# Reading a nanobody interface with Csm2, mutant by mutant

The target is the CRISPR type III-A protein Csm2 from Candidatus Levybacteria, possibly just one domain of it: MTKQKLTKAQEIGLLFEELQSFEDTDFLYISPDIKELRNKVFYVHTRLETSIDSEITRYLREPYKTFKGNKEKRQEMARRTYDLLEGMSYSKKVNFIEEKKLLDMALIQKLKKLNTIRNYFSHPRTFMDKLNEYRDDNKFIEILRFLINVYSEFNKLAGERLKEFDEEDKINSD

The starting nanobody is: QVQLQESGGGLVQPGGSLRLSCAASGTTFEYSIMGWYRQAPGKERELVASISAFGNTKYAESVEGRFTISRDNVKNTLYLQMNSLKPEDTAMYYCRDRYSDSWGQGTQVTVSS

The two are predicted to dock like this:
């Protein structure tokens, strides 16, 4: 072996290979397609949680108009919002959205369905129970179409929020 | 508290490029709508570009196709890539966190031959 030590990038690559070898020999084989589906479910869930956090933050800053010209109070509200959201689960955030009626019920039901699907992939017992179902091409397609749909809905909502702030900015210049 | 610090401004020739950065601390940065504004001497401050927490972007007509706003929620940093710069882009550029109504102190961009 050479005298030269591995770079950090080389070491990281070898560590990933070692972890992969455990999966390759795992008694419970998971196909690459199902692994990729799981990755997409987690990705969309994370992205929608960011959108939920933004909607709750938008709601909690509504008193901002009454704090116009009071920089310290606006800063305190932003800090308290951050602390609140860091302590809440996805489910608690969706319950908050529903309780405060911040989104229509159709979107809320999609957020709940997404969380149910995500939980199937997160728990070993439920995931193993679902492996055969996910090998069904029709079910696989159904989940992918749902992920695309819910992502598109929240992408559209985010665009609407940008327009809203543009209009506020023109009226409420500081 | 919420603090925003811009950097990356400077003097550049027409047609050149600059990349502005805005480092945020003590903030709801990852949940907020962020924006870049600019103000030339004797003019009103104007919105240049905005980006939602979800990543949707919007640009002023005068900069669309030339400027790109982006965000890195891991580093809590907002960026503005400015290409094909024109003398009309000369201004003080400000970063803003819309939800905390926080502003940076600005970074000067001067486009001159």
């Amino acid at each position: 072996m050479t005298k030269q030590k591995l770079t950090k990038a080389q070491e990281i690559g070898l560590l990933f290979e070692e972890l992969q070898s455990f999966e390759d020999t795992d008694f419970l084989y998971i196909s690459p397609d199902i692994k990729e589906l799981r990755n997409k479910v987690f990705y969309v869930h994370t992205r929608l949680e960011t959108s939920i956090d933004s909607e709750i933050t938008r709601y909690l800053r509504e008193p901002y108009k009454t704090f116009k010209g009071n920089k310290e109070k606006r800063q305190e509200m932003a800090r308290r919002t951050y602390d609140l959201l860091e302590g809440m689960s996805y489910s608690k955030k969706v319950n908050f959205i529903e309780e405060k009626k911040l989104l229509d019920m159709a979107l809320i039901q999609k957020l709940k369905k997404l969380n149910t699907i995500r939980n199937y992939f997160s728990h070993p017992r439920t995931f193993m129970d679902k492996l055969n179902e996910y090998r069904d091409d029709n079910k696989f397609i159904e989940i992918l179409r749902f992920l695309i749909n819910v992502y598109s809905e929240f992408n559209k909502l985010a665009g609407e929020r940008l327009k809203e702030f543009d209009e506020e900015d023109k009226i409420n210049s500081d | 508290q919420v603090q925003l610090q811009e950097s990356g401004g400077g003097l550049v020739q027409p047609g050149g490029s600059l990349r502005l950065s805005c480092a945020a601390s003590g903030t709801t940065f990852e949940y907020s709508i962020m924006g870049w504004y600019r103000q030339a001497p004797g003019k009103e401050r104007e919105l240049v570009a905005s980006i939602s927490a979800f990543g949707n972007t919007k640009y002023a007509e005068s900069v669309e196709g030339r400027f790109t706003i982006s965000r890195d929620n891991v580093k809590n940093t907002l960026y503005l890539q400015m290409n094909s710069l024109k003398p009309e882009d000369t201004a003080m550029y400000y970063c803003r966190d819309r939800y905390s109504d926080s502003w940076g102190q600005g970074t000067q961009v001067t486009v001159s031959s």

The site is mostly helical. The nanobody's CDR1 lies near target Tyr82 and Leu85, CDR2 reaches target Tyr151 to Asp166, and CDR3 meets target Arg61, Arg74 and Phe165.

All structures and effects here come from computed assessments of the interface, not from experiments. Numbering is sequential along each chain, with no antibody scheme. Residues belong to the nanobody unless assigned to the target, and each mutant is built on and compared with the current lead.

## Mutant 1

Changing Thr28 to Leu, Tyr31 to Phe, Tyr99 to Phe and Asp101 to Gly is expected to reduce affinity. No reliable pose emerges. The substitutions remove the hydroxyls of two tyrosines that hydrogen-bond to target Glu86 and Ser54, plus a salt bridge to target Arg74, but the blame cannot be divided.

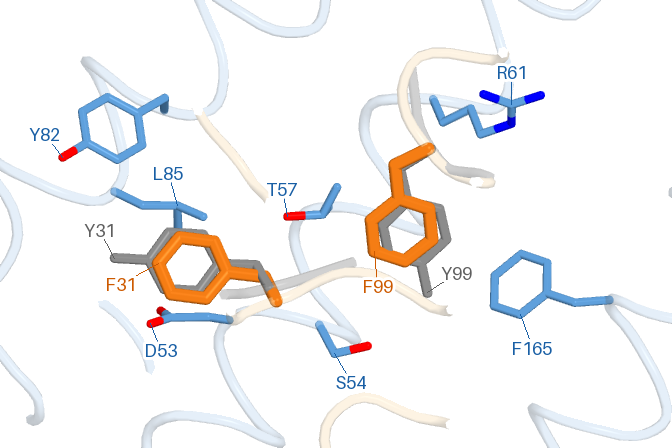
Tyr31 to Phe and Tyr99 to Phe near target Ser54, Tyr82 and Phe165, with old side chains gray, new ones orange and target residues blue. In every panel, a dashed line is a polar contact in that particular model; the text follows the consensus of the predictions, so the two can differ.

## Mutant 2

Thr28 to Lys with Asn56 to Ser is expected to enhance affinity, and becomes the current lead. Lys28 keeps touching target Tyr82 but leaves target Ala78. Ser56 still hydrogen-bonds to target Asn155, though without the backbone bond, and Tyr31 loses its bond to target Glu86. These mostly diminished contacts do not explain the gain.

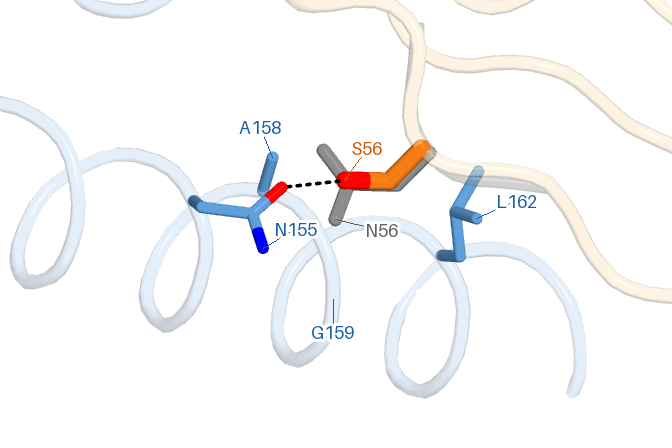
Asn56 to Ser beside target Asn155 and Ala158.

## Mutant 3

With Ile51 to Val and Ser100 to Tyr, expected affinity drops sharply. Ile51 only grazed target Leu162, while Ser100 rested against target Gln75. The mutant cannot be placed with confidence, so the cause is unclear.

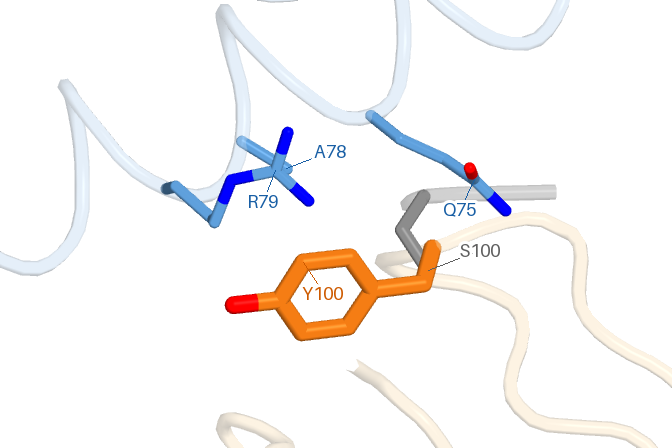
Ser100 to Tyr near target Gln75, Ala78 and Arg79.

## Mutant 4

Ser32 to Lys plus Ile51 to Tyr should greatly reduce predicted affinity. The binding geometry becomes uncertain, although neither original residue had much target contact. Position 51 usually faces into a nanobody's core, so tyrosine might distort CDR2.

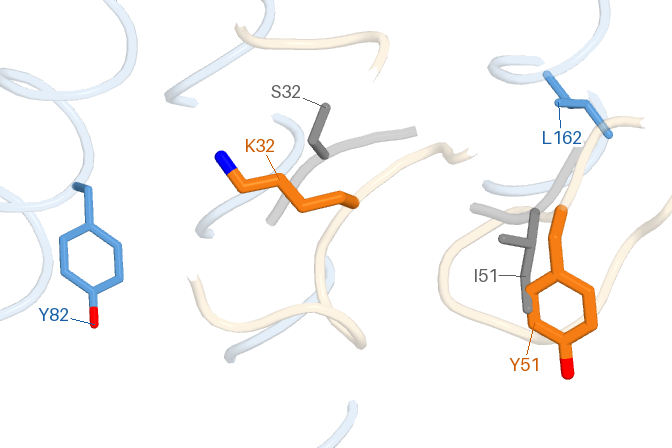
Ser32 to Lys and Ile51 to Tyr, with target Tyr82 and Leu162.

## Mutant 5

Combining Tyr31 to Pro with Asp101 to Gly is expected to reduce affinity severely. No dependable pose results. Tyr31 lay against target Asp53, Tyr82 and Leu85, with a backbone bond to target Ser54. Proline lacks the aromatic ring and constrains the backbone, a plausible cost, though Asp101's salt bridge goes too.

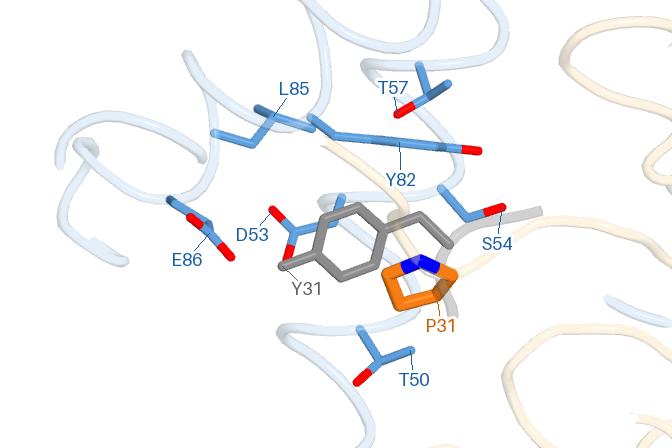
Tyr31 to Pro, overlaid on the earlier design's pose, near target Asp53, Tyr82 and Leu85.

## Mutant 6

For Ser50 to Ile, Lys58 to Ser, Arg98 to Ser and Asp101 to Gln, a large reduction in affinity is expected. The complex is poorly defined. Salt bridges are removed wholesale: Lys58 to target Asp166, Arg98 to target Glu168 and Asp169, and Asp101 to target Arg74. Their combined loss probably matters.

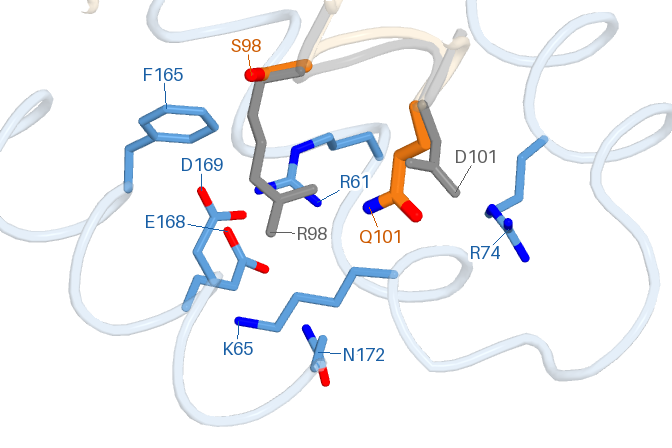
Arg98 to Ser and Asp101 to Gln, superimposed on the earlier design's pose, near target Arg74, Glu168 and Asp169.

## Mutant 7

Ser100 to Arg and Ser102 to Thr together are expected to reduce affinity. Arg100 touches target Ala78 instead of Gln75, and Thr102 preserves the hydrogen bond to target Gln75. Tyr99, however, loses its bond to target Ser54, suggesting that CDR3 sits less well.

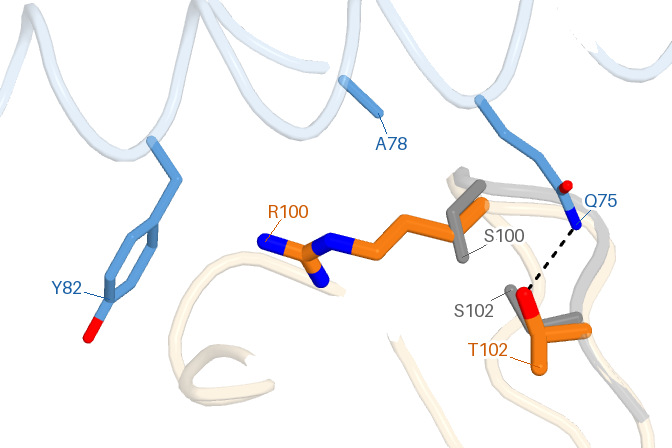
Ser100 to Arg and Ser102 to Thr near target Gln75 and Ala78.

## Mutant 8

Tyr31 to Lys alongside Ser56 to Phe is expected to reduce affinity substantially. The pose is unresolved. Lysine may be a poor substitute for a ring against target Tyr82 and Leu85, and the phenylalanine side chain cannot hydrogen-bond to target Asn155.

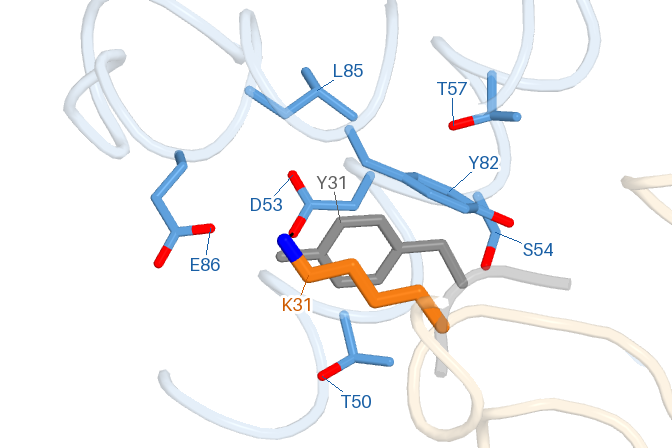
Tyr31 to Lys near target Asp53, Tyr82 and Leu85.

## Mutant 9

After Lys28 to Met and Asp101 to Ile, expected affinity is much lower. No convincing pose is found. Lys28 touched target Tyr82, and Asp101 paired with target Arg74. Both polar positions become hydrophobic, which may suit this charged surface poorly.

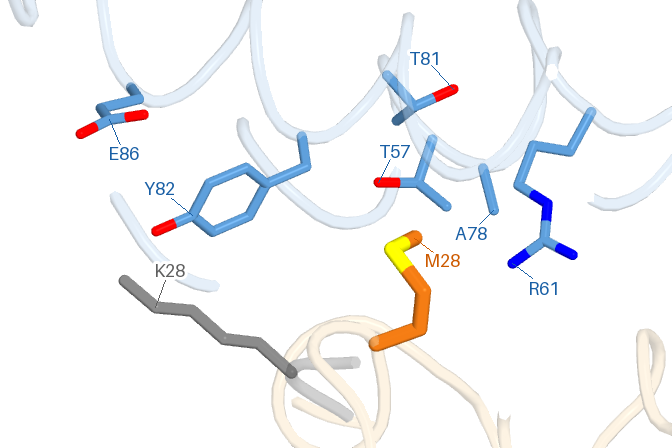
Lys28 to Met near target Ala78, Tyr82 and Glu86.

## Mutant 10

Lys58 to His with Arg98 to Gln is expected to reduce affinity. His58 trades its salt bridge to target Asp166 for a hydrogen bond and contacts with target Leu162 and Lys163. Gln98 stays against target Phe165 but loses the bridges to target Glu168 and Asp169. New hydrogen bonds from Ser32 and Ser50 apparently cannot replace the charge pairing.

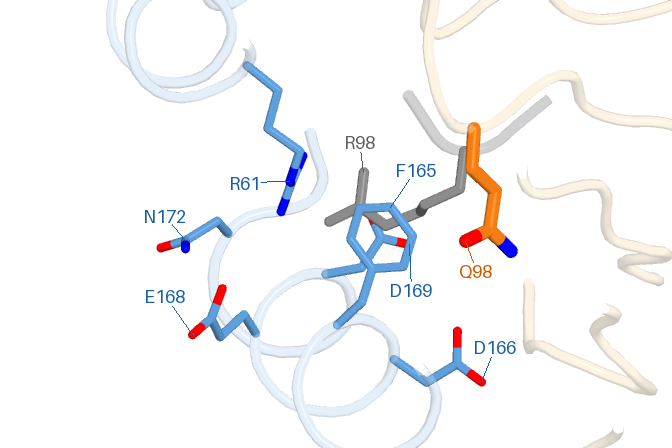
Arg98 to Gln near target Phe165, Glu168 and Asp169.

## Mutant 11

From Ser50 to Val and Ser102 to His, reduced affinity is expected. Val50 makes fuller contact with target Leu162, while His102 touches target Gln75 without the former hydrogen bond. Elsewhere, Tyr31 regains its bond to target Glu86 and Phe54 leaves target Ala158. These mixed changes offer no clear explanation.

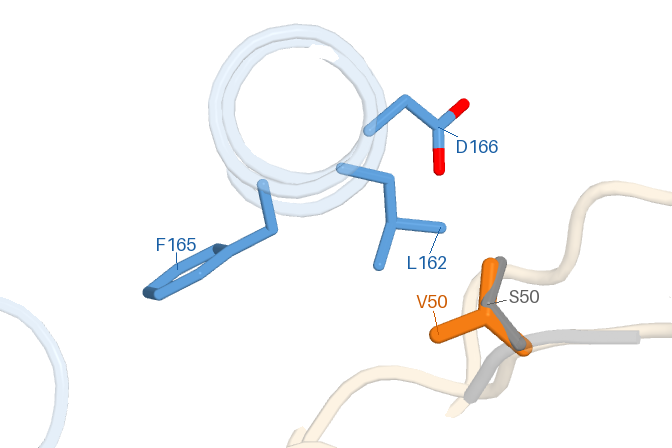
Ser50 to Val beside target Leu162, Phe165 and Asp166.

## Mutant 12

Ile33 to Tyr plus Ser52 to Ile is expected to reduce affinity heavily. The nanobody's placement is uncertain. Both original residues touched target Leu162, with Ile33 also against target Arg161 and Phe165, so enlarging both may overcrowd this helix face.

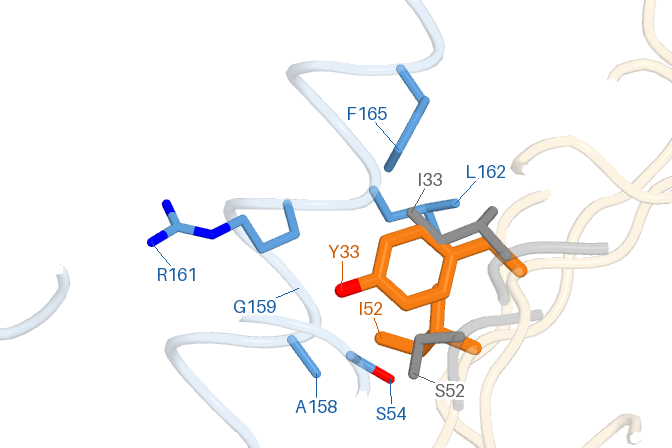
Ile33 to Tyr and Ser52 to Ile near target Arg161, Leu162 and Phe165.

## Mutant 13

Pairing Ile33 to Phe with Ser56 to Glu is expected to reduce affinity. Phe33 finds no partners beyond those of isoleucine. Glu56 lies against target Asn155, Ala158 and Gly159 but lacks serine's hydrogen bond, which may contribute to the loss.

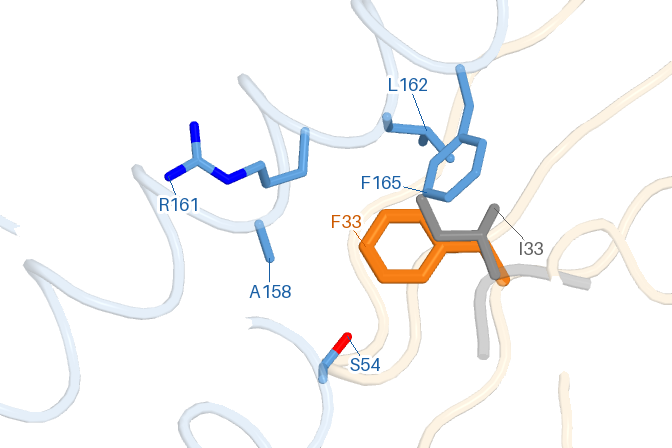
Ile33 to Phe against target Arg161, Leu162 and Phe165.

## Mutant 14

Ser56 to Asn with Ser100 to Trp is expected to enhance affinity greatly, and is carried forward. Asn56 restores the bond to the backbone of target Asn155. Where serine touched only target Gln75, Trp100 nestles among target Thr57, Arg61, Met77, Ala78 and Thr81, and adds a backbone bond to target Arg74. Glu30 and Tyr31 also gain hydrogen bonds, while Ser102 loses one. Burying the broad indole between helices likely helps, though neither substitution is tested alone.

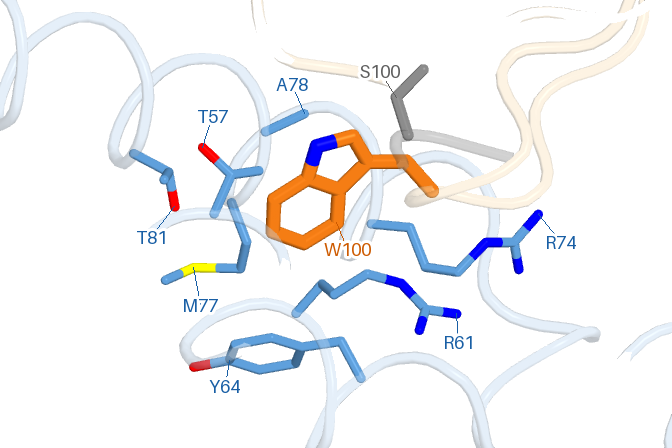
Ser100 to Trp among target Thr57, Arg61, Met77, Ala78 and Thr81.

## Mutant 15

Together, Lys28 to Arg, Thr57 to Arg, Asp101 to Gly and Ser102 to Pro are expected to enhance affinity, and all four are kept. Arg28 stays against target Tyr82, while Arg57 and Pro102 make little or no contact. Asp101's salt bridge was already gone, and Gly101 gives up the remaining backbone bond to target Arg74. Trp100 now leans on that arginine, and Arg96 reaches target Phe67. Glycine and proline may help the loop settle, so glycine's presence in two earlier losing mutants does not rule it out.

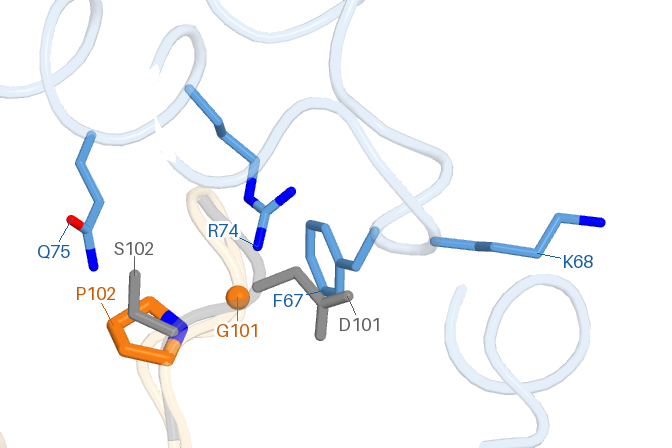
Asp101 to Gly and Ser102 to Pro near target Phe67, Arg74 and Gln75.

## What the predictions favor

Mutant 15 is the best design overall, with a confidently modelled interface and far higher expected affinity than the start. It differs by Arg28, Arg57, Trp100, Gly101 and Pro102.

Final sequence: QVQLQESGGGLVQPGGSLRLSCAASGTRFEYSIMGWYRQAPGKERELVASISAFGNRKYAESVEGRFTISRDNVKNTLYLQMNSLKPEDTAMYYCRDRYWGPWGQGTQVTVSS

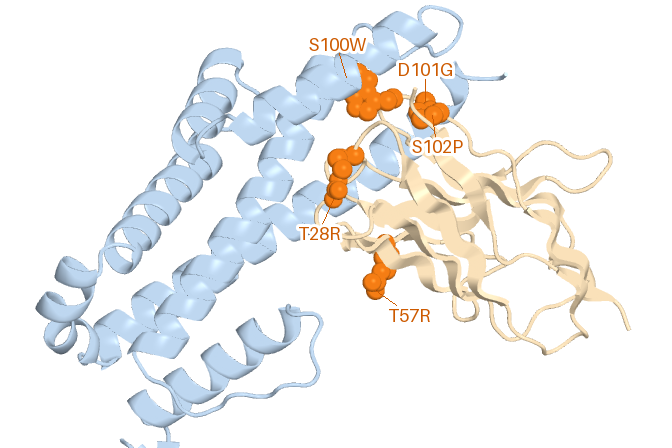
The final complex, with the target pale blue, the nanobody pale orange and side chains that differ from the start as orange spheres.

The predictions favor an interface carried by aromatic residues: Tyr31 against target Tyr82 and Leu85, Tyr99 by target Ser54 and Phe165, and Trp100 by target Met77 and Ala78. Phe54, never varied, sits among target Leu48, Tyr151 and Phe154. Bulk alone seems insufficient at position 100, since mutants with tyrosine or arginine there fared worse.

They also favor positive charges at 58 and 98 facing target Asp166 and Asp169, a compact hydrogen-bonding residue at 56, and a basic residue at 28. Although substitutions always came in groups, the pattern argues against replacing Tyr31 or Ile51, neutralizing positions 58 and 98, or adding bulk at 33, 50 and 52 around target Leu162.